Client: The target is ribosomal RNA large subunit methyltransferase H: MRLEVISISNKLTKWEDETLRFYLKQISSFANITIQNIKPAQGRNLSIREVQTNEEKNISKRIKPDSLIISFDRKGKQLDSLQFADLTQKFLSSGRSCSLIIGGSYGLSESFLAKSDHVISFSALTFPHKLFKILLIEQLYRSITIIQNKSYHK

The starting nanobody is: QVQLQESGGGLVQAGGSLRLSCAASGTTSIIILMGWYRQAPGKERELVAGITLAGLPLYADSVKGRFTISRDNAKNTVYLQMNSLKPEDTAVYYCAVGAVNPSDPDDSTDYWGQGTQVTVSS

Folding the sequences together gives this model.
């Protein structure tokens, strides 16, 4: 099972990076996870549409052919931990590679979301965008522990 | 800027317990990561334990099962309960806090406490 996280964000701090690496280590025996971080396209004279277009072009270059495209966006279907675990199990059993997409501060365009196999929202709460990849990795870890009946999700 | 107030260090016999606390104040930033690093004489600073805003803990292998981290989000305070202390736990313990600017969620900063000495005698 291969999961590729493709994320638009500024560079993580040391503490953020160590937290992310900790969770990646915890799940490495269950899934091959790679993370590609792409700098935001924000500039002083760029419109929201121009930012999204540039970022989505850079995301698209990194999506492998025939992979499932899972986009995480505010407009997505909101899942609880059990629902996300069920979805994760379906991805793990499919035999296909998965590309997990996190857009920048302006999110993903509607045309990009329409190309996605799934569009998911974890929360409408004020979690910082930059740290969504850490939240995602935490939720993937929780999903694996639910599948394996471990006590983490309790 | 985030201001950190650490407490709870000291001298203890092997097998004993200590509880560290660190309160974060003085900011409108959203505090998302809280935890503890330590630095023993002649060694590099290392992660001991951390806890996310959602309450998910992490521990270094050397302290797993002996230390427990928790946080009180209402008080922006993190606690480290250290049980079954060993002489190898002797170090300066630094509170570490990751916070983000609510006006720019891609703008985050790590803040460090001044450190508190923990000494475990054999």
């Amino acid at each position: 099972m291969r999961l590729e996280v493709i994320s638009i964000s500024n560079k993580l701090t040391k503490w953020e990076d160590e937290t992310l690496r900790f969770y990646l280590k915890q799940i490495s025996s269950f899934a091959n996870i790679t993370i590609q971080n792409i700098k935001p396209a924000q500039g002083r004279n760029l419109s929201i549409r121009e930012v999204q277009t540039n970022e989505e072009k850079n995301i698209s270059k990194r999506i492998k052919p025939d992979s499932l495209i899972i986009s995480f966006d505010r407009k997505g279907k909101q899942l609880d931990s059990l629902q996300f675990a069920d979805l994760t199990q379906k991805f793990l059993s499919s035999g296909r590679s998965c590309s997990l997409i996190i857009g920048g501060s302006y999110g993903l365009s509607e045309s990009f979301l329409a190309k996605s196999d799934h569009v998911i929202s974890f929360s409408a709460l004020t979690f910082p965008h930059k740290l969504f990849k850490i939240l995602l990795i935490e939720q993937l870890y929780r999903s694996i522990t639910i599948i394996q009946n471990k006590s983490y999700h309790k | 800027q985030v201001q950190l107030q650490e407490s709870g260090g000291g001298l203890v016999q092997a097998g004993g317990s200590l509880r560290l606390s660190c309160a974060a104040s003085g900011t409108t930033s959203i505090i998302i990561l809280m935890g503890w690093y330590r630095q023993a004489p002649g060694k590099e600073r290392e992660l001991v334990a951390g806890i996310t805003l959602a309450g998910l803990p992490l521990y270094a292998d050397s302290v797993k099962g002996r230390f427990t981290i928790s946080r009180d989000n209402a008080k922006n305070t993190v606690y480290l309960q250290m049980n079954s202390l060993k002489p190898e736990d002797t170090a300066v313990y630094y509170c570490a806090v990751g916070a983000v600017n609510p006006s720019d969620p891609d703008d985050s900063t790590d803040y460090w406490g001044q450190g508190t000495q923990v000494t475990v005698s054999s």

Where do they meet?

Consultant: On a mostly helical surface. The nanobody's CDR1 lies against target W15, T19 and L131, its CDR2 against target F22, Y23 and E138, and its CDR3 reaches target N10, E16, P128 and K130. Numbering is sequential along each chain, not by an antibody scheme, and mutations are always in the binder. All structures and binding effects here are computed and would need checking by experiment.

Client: If Y59W is made in the first round, does binding suffer?

Consultant: No, predicted binding improves. In CDR2, Y59 only grazes target F22, whereas tryptophan packs against it, probably because the larger ring reaches further. Binder P57 also gains a backbone hydrogen bond to target Y23, while binder L58 loses its packing there. This becomes the parent sequence, the best so far and the base for further mutations.

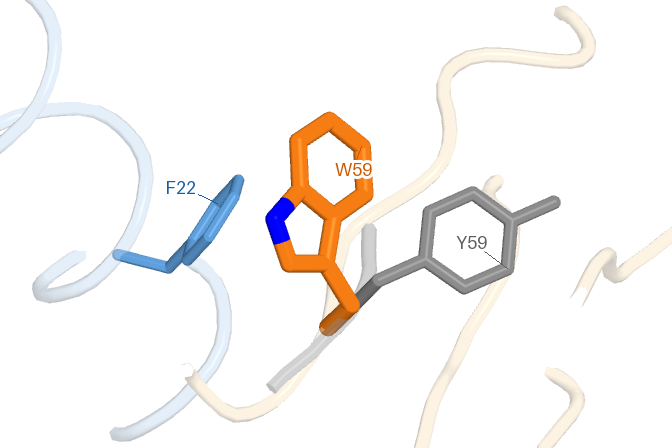
Y59W beside target F22, with the old side chain gray, the new one orange and the target blue. Only one of the repeated predictions is pictured each time, with dashes for its possible hydrogen bonds; only those that persist from model to model count as bonds in the text.

Client: Does A54D+L56T+L58P+W59Y disrupt association?

Consultant: No, modelled association is promoted, and the pose shifts. Binder L58 lay on target T19 and F22; proline instead sits against Y23, Q26 and Y141, where its ring may suit the tyrosines. Binder position 56 gives up its packing and its backbone hydrogen bond to target Y23, position 54 stays peripheral, and the restored Y59 makes only glancing contact. Elsewhere, binder I32 gains target F127 and P128, and framework L47 gains target F22. No single mutation can take the credit, and all four enter the parent sequence.

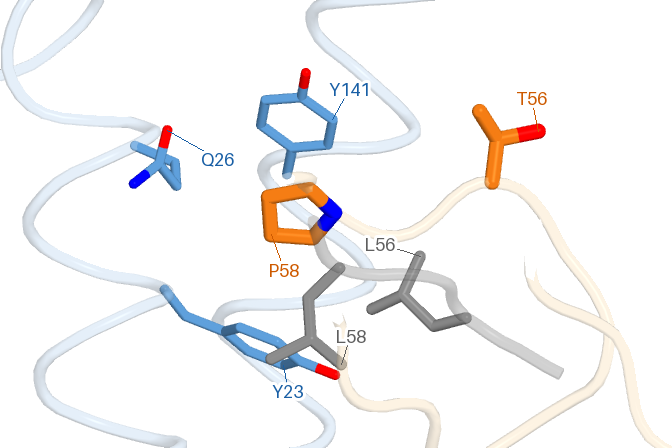
L58P and L56T near target Y23, Q26 and Y141, with the old binder laid onto the new pose.

Client: Should N101S be avoided?

Consultant: Yes, predicted binding drops. Neither side chain at this CDR3 position keeps a steady hold on the target, so the contacts do not explain the loss. N101 stays.

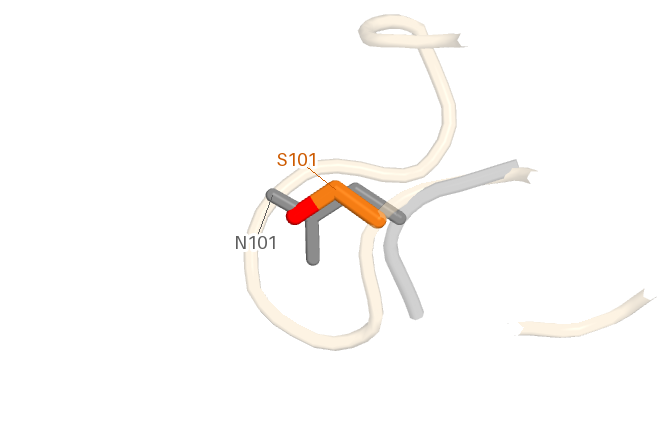
N101S, with no target residue close enough to draw.

Client: Is complex formation favoured or disfavoured by L33F+T56N?

Consultant: Strongly disfavoured in the prediction, with no reliable pose. In CDR1, L33 nestles among target W15, E16, T19 and I134, while binder T56 only brushes target Y141 and R142. Phenylalanine may be too bulky for the leucine's niche, although this round cannot separate the mutations. Neither is kept.

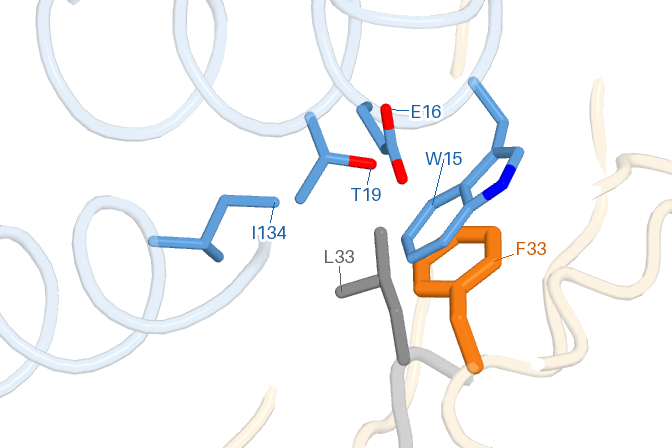
L33F among target W15, E16, T19 and I134.

Client: Which direction does binding move with G55N+Y59F?

Consultant: Sharply downward, as computed, and no convincing complex emerges. Binder G55 was barely in reach of target R142, and binder Y59 of target F22 and Q26, so lost contacts explain little. CDR2 may need glycine's backbone freedom or the tyrosine hydroxyl. The parent sequence stands.

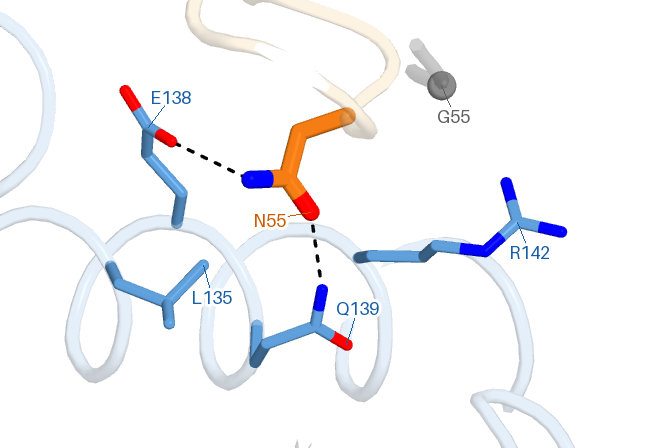
G55N near target L135, E138, Q139 and R142.

Client: Following I51E+T52S, how does the binder compare with the parent sequence?

Consultant: It is predicted to bind far worse, with no dependable placement. Binder I51 made a backbone hydrogen bond to target Y23, and binder T52 hydrogen-bonded to target E138. Serine keeps the hydroxyl but loses a methyl, while glutamate puts charge in a hydrophobic position. Either could unsettle CDR2, and both are dropped.

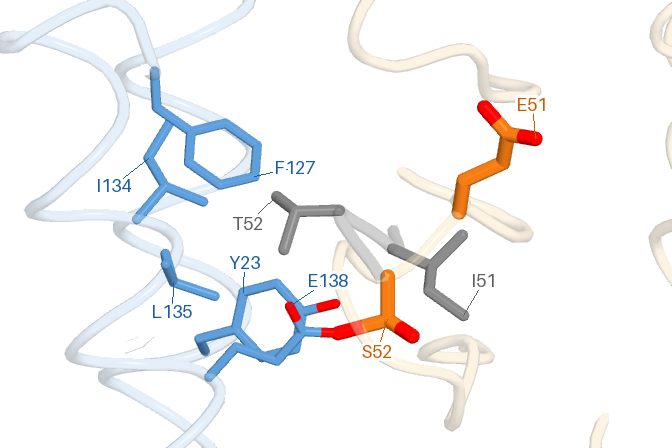
T52S and I51E, with target residues including Y23, I134 and E138.

Client: If P57R is made, does binding suffer?

Consultant: Yes, severely in the model, which finds no trustworthy pose. Binder P57 packed against target E138. Arginine might look like a good partner for that acid, but proline's compact shape and fixed backbone probably matter more. P57 remains.

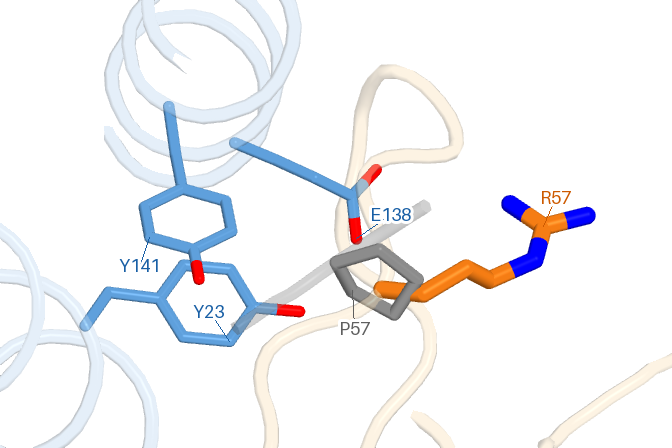
P57R laid onto the earlier pose, near target Y23, E138 and Y141.

Client: Does P58D+Y59R+D106E+S108G disrupt association?

Consultant: Yes, predicted association is badly disrupted, leaving the pose unresolved. Binder Y59 was marginal, but P58 packed against target Y23, Q26 and Y141. In CDR3, D106 hydrogen-bonded to target N10 and K130, and S108 to target E16 and K130. Placing charge against aromatic rings and removing a bonding hydroxyl could both hurt, though the blame cannot be divided. The set is discarded.

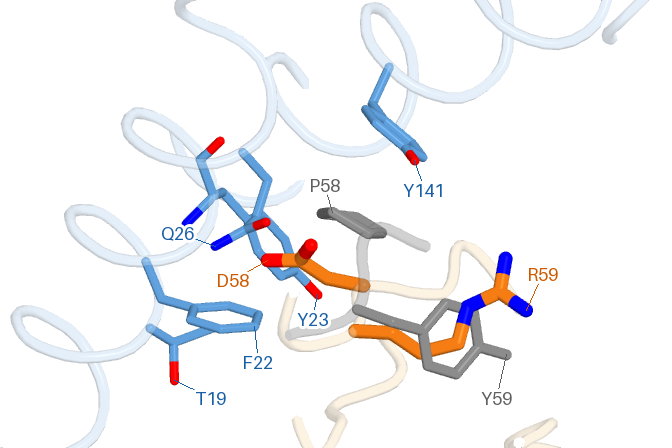
P58D and Y59R laid onto the earlier pose, near target F22, Y23, Q26 and Y141.

Client: Should L33P be avoided?

Consultant: Yes, expected binding falls steeply, and no credible pose remains. Proline probably cannot fill leucine's space between target W15, E16, T19 and I134, and it may distort the backbone. With the phenylalanine round, this suggests that hydrophobicity needs the appropriate shape here. L33 stays.

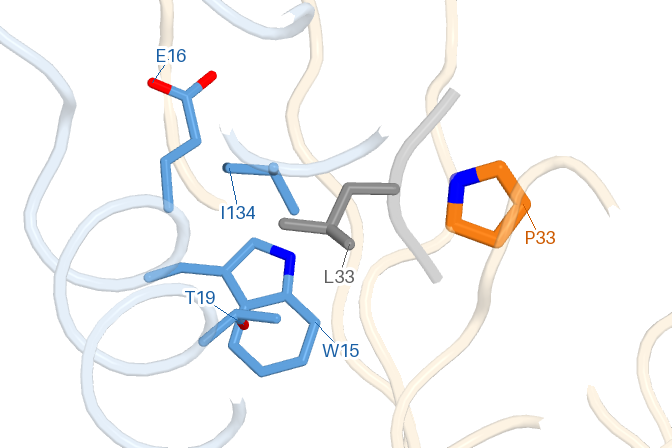
L33P laid onto the earlier pose, among target W15, E16, T19 and I134.

Client: Is complex formation favoured or disfavoured by T52G+A96R?

Consultant: Heavily disfavoured, by prediction, with no clear docking. Glycine removes the hydroxyl that binder T52 offered target E138. At the base of CDR3, A96 rested on target W15, where arginine may be too large. Either could account for the loss, and neither is retained.

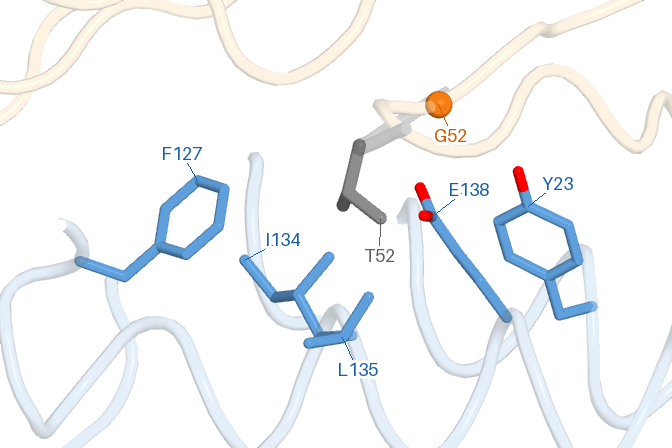
T52G, with target residues including Y23, F127 and E138.

Client: Which direction does binding move with L33P+P105L?

Consultant: Far downward in the model, without a settled pose. The binder gives up the leucine lying against target W15 and I134, plus the CDR3 proline lying against target P128. L33P alone already does comparable harm, so this shows only that P105L does not rescue it. The parent sequence is unchanged.

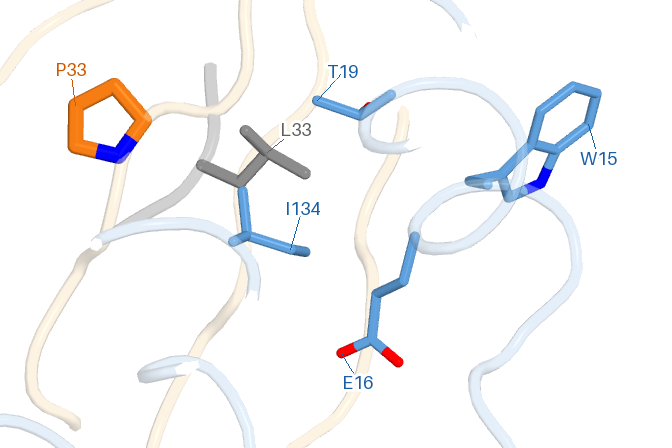
L33P beside target W15, E16, T19 and I134.

Client: Following G98S+P105E, how does the binder compare with the parent sequence?

Consultant: It is predicted to bind better. In CDR3, G98 hardly reached target W15, whereas serine packs against target E16 and hydrogen-bonds to it. Binder E105 keeps the packing on target P128 and adds a backbone-to-backbone hydrogen bond with target K130, plausibly because replacing proline frees an amide NH. In CDR1, I30 gains target P128 and L131, while I32 trades target F127 and P128 for I134. Binder T52 loses its backbone bond to target E138. The mutations' separate contributions are unknown, and both join the parent sequence.

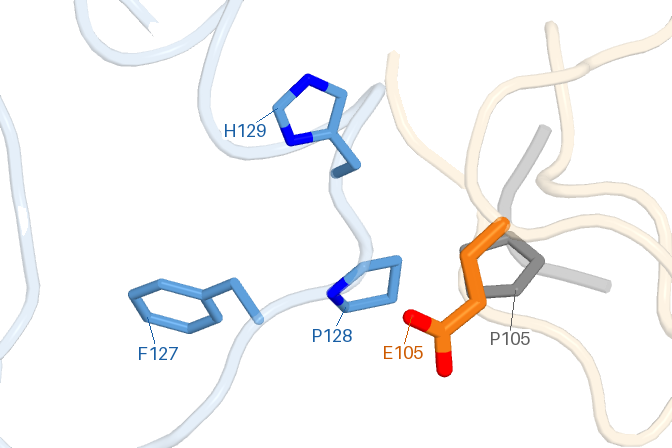
P105E beside target F127, P128 and H129.

Client: If G35S is made, does binding suffer?

Consultant: Yes, predicted binding suffers greatly. Serine packs against target W15, which glycine only skimmed, and binder K64 gains a hydrogen bond to target Q26. However, binder I30 loses target P128 and L131, and binder I32 loses target I134. The added bulk seems to lever CDR1 off that hydrophobic patch, so a local gain can cost more elsewhere. G35 stays.

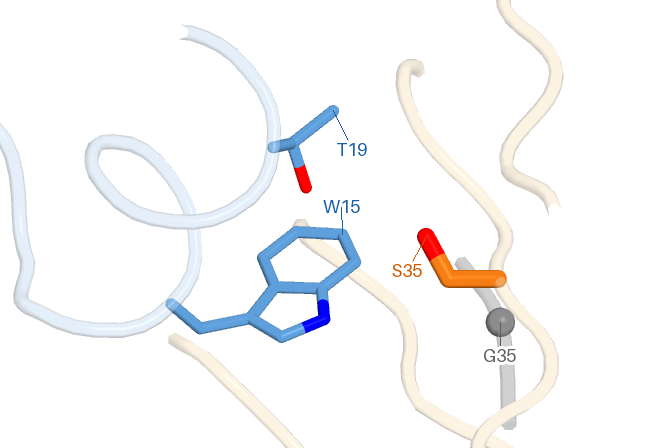
G35S beside target W15 and T19.

Client: Does P58I+V97E disrupt association?

Consultant: Yes, modelled association weakens. Isoleucine meets the same target residues as proline, F22, Y23, Q26 and Y141, and binder position 97 remains at the fringe of target W15. Binder T52 and T56 gain contacts with target Y23, but binder G50 loses its backbone bond there, and binder D54 approaches target E138. Repulsion between those acids may contribute, though neither mutation is isolated. Both are left out.

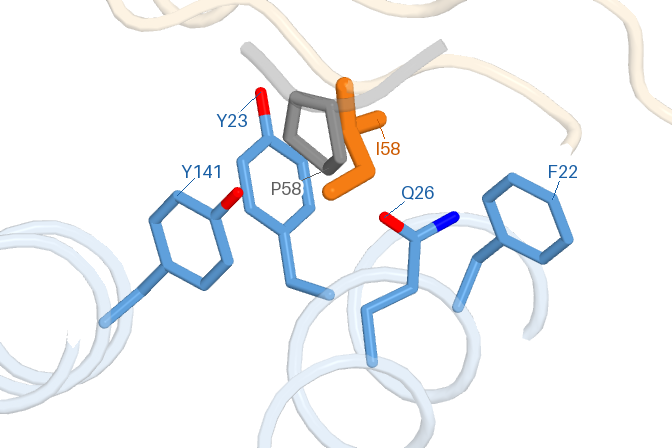
P58I against target F22, Y23, Q26 and Y141.

Client: Should D104P+S108P be avoided?

Consultant: Yes, computed binding drops sharply, and the binder has no reliable position. Its D104 scarcely met target N10, but its S108 hydrogen-bonded to target E16 and K130. Proline has no hydroxyl, and two new prolines may also bend CDR3 out of shape. The pair is not adopted.

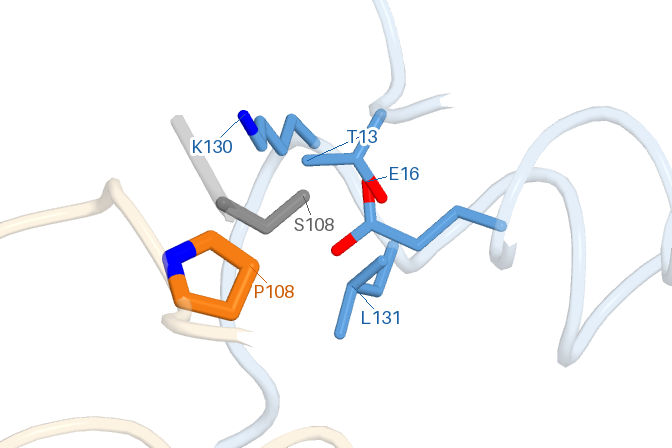
S108P near target T13, E16, K130 and L131.

Client: Which design comes out best overall?

Consultant: The one carrying A54D+L56T+L58P+G98S+P105E. It is predicted to bind far better than the start, with moderate confidence in its interface: QVQLQESGGGLVQAGGSLRLSCAASGTTSIIILMGWYRQAPGKERELVAGITLDGTPPYADSVKGRFTISRDNAKNTVYLQMNSLKPEDTAVYYCAVSAVNPSDEDDSTDYWGQGTQVTVSS

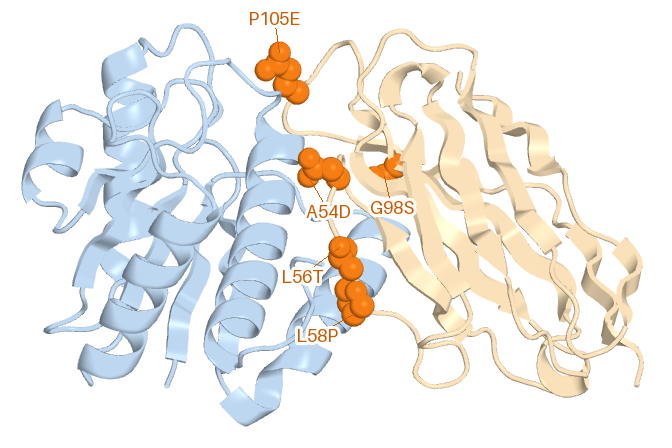
The final complex, with the target pale blue, the binder pale orange and side chains that differ from the start as orange spheres.

Client: What does this target want from a binder?

Consultant: The predictions favour aliphatic side chains at binder I30, I32 and L33, covering target P128, L131, I134 and W15, with small G35 and A96 beside that tryptophan. In CDR2 they favour keeping P57, with P58 against target F22, Y23 and Y141. CDR3 supplies the hydrogen bonds: S98 and S108 to target E16, S108 and the E105 backbone to target K130, D106 to target N10, and D110 to target T13.

As single mutations, L33P, G35S, P57R and N101S are predicted to weaken binding. Less certainly, because the evidence comes from combinations, the predictions also argue against bulk at binder positions 33 and 96, acids at 51 and 58, and replacing T52, G55 or S108.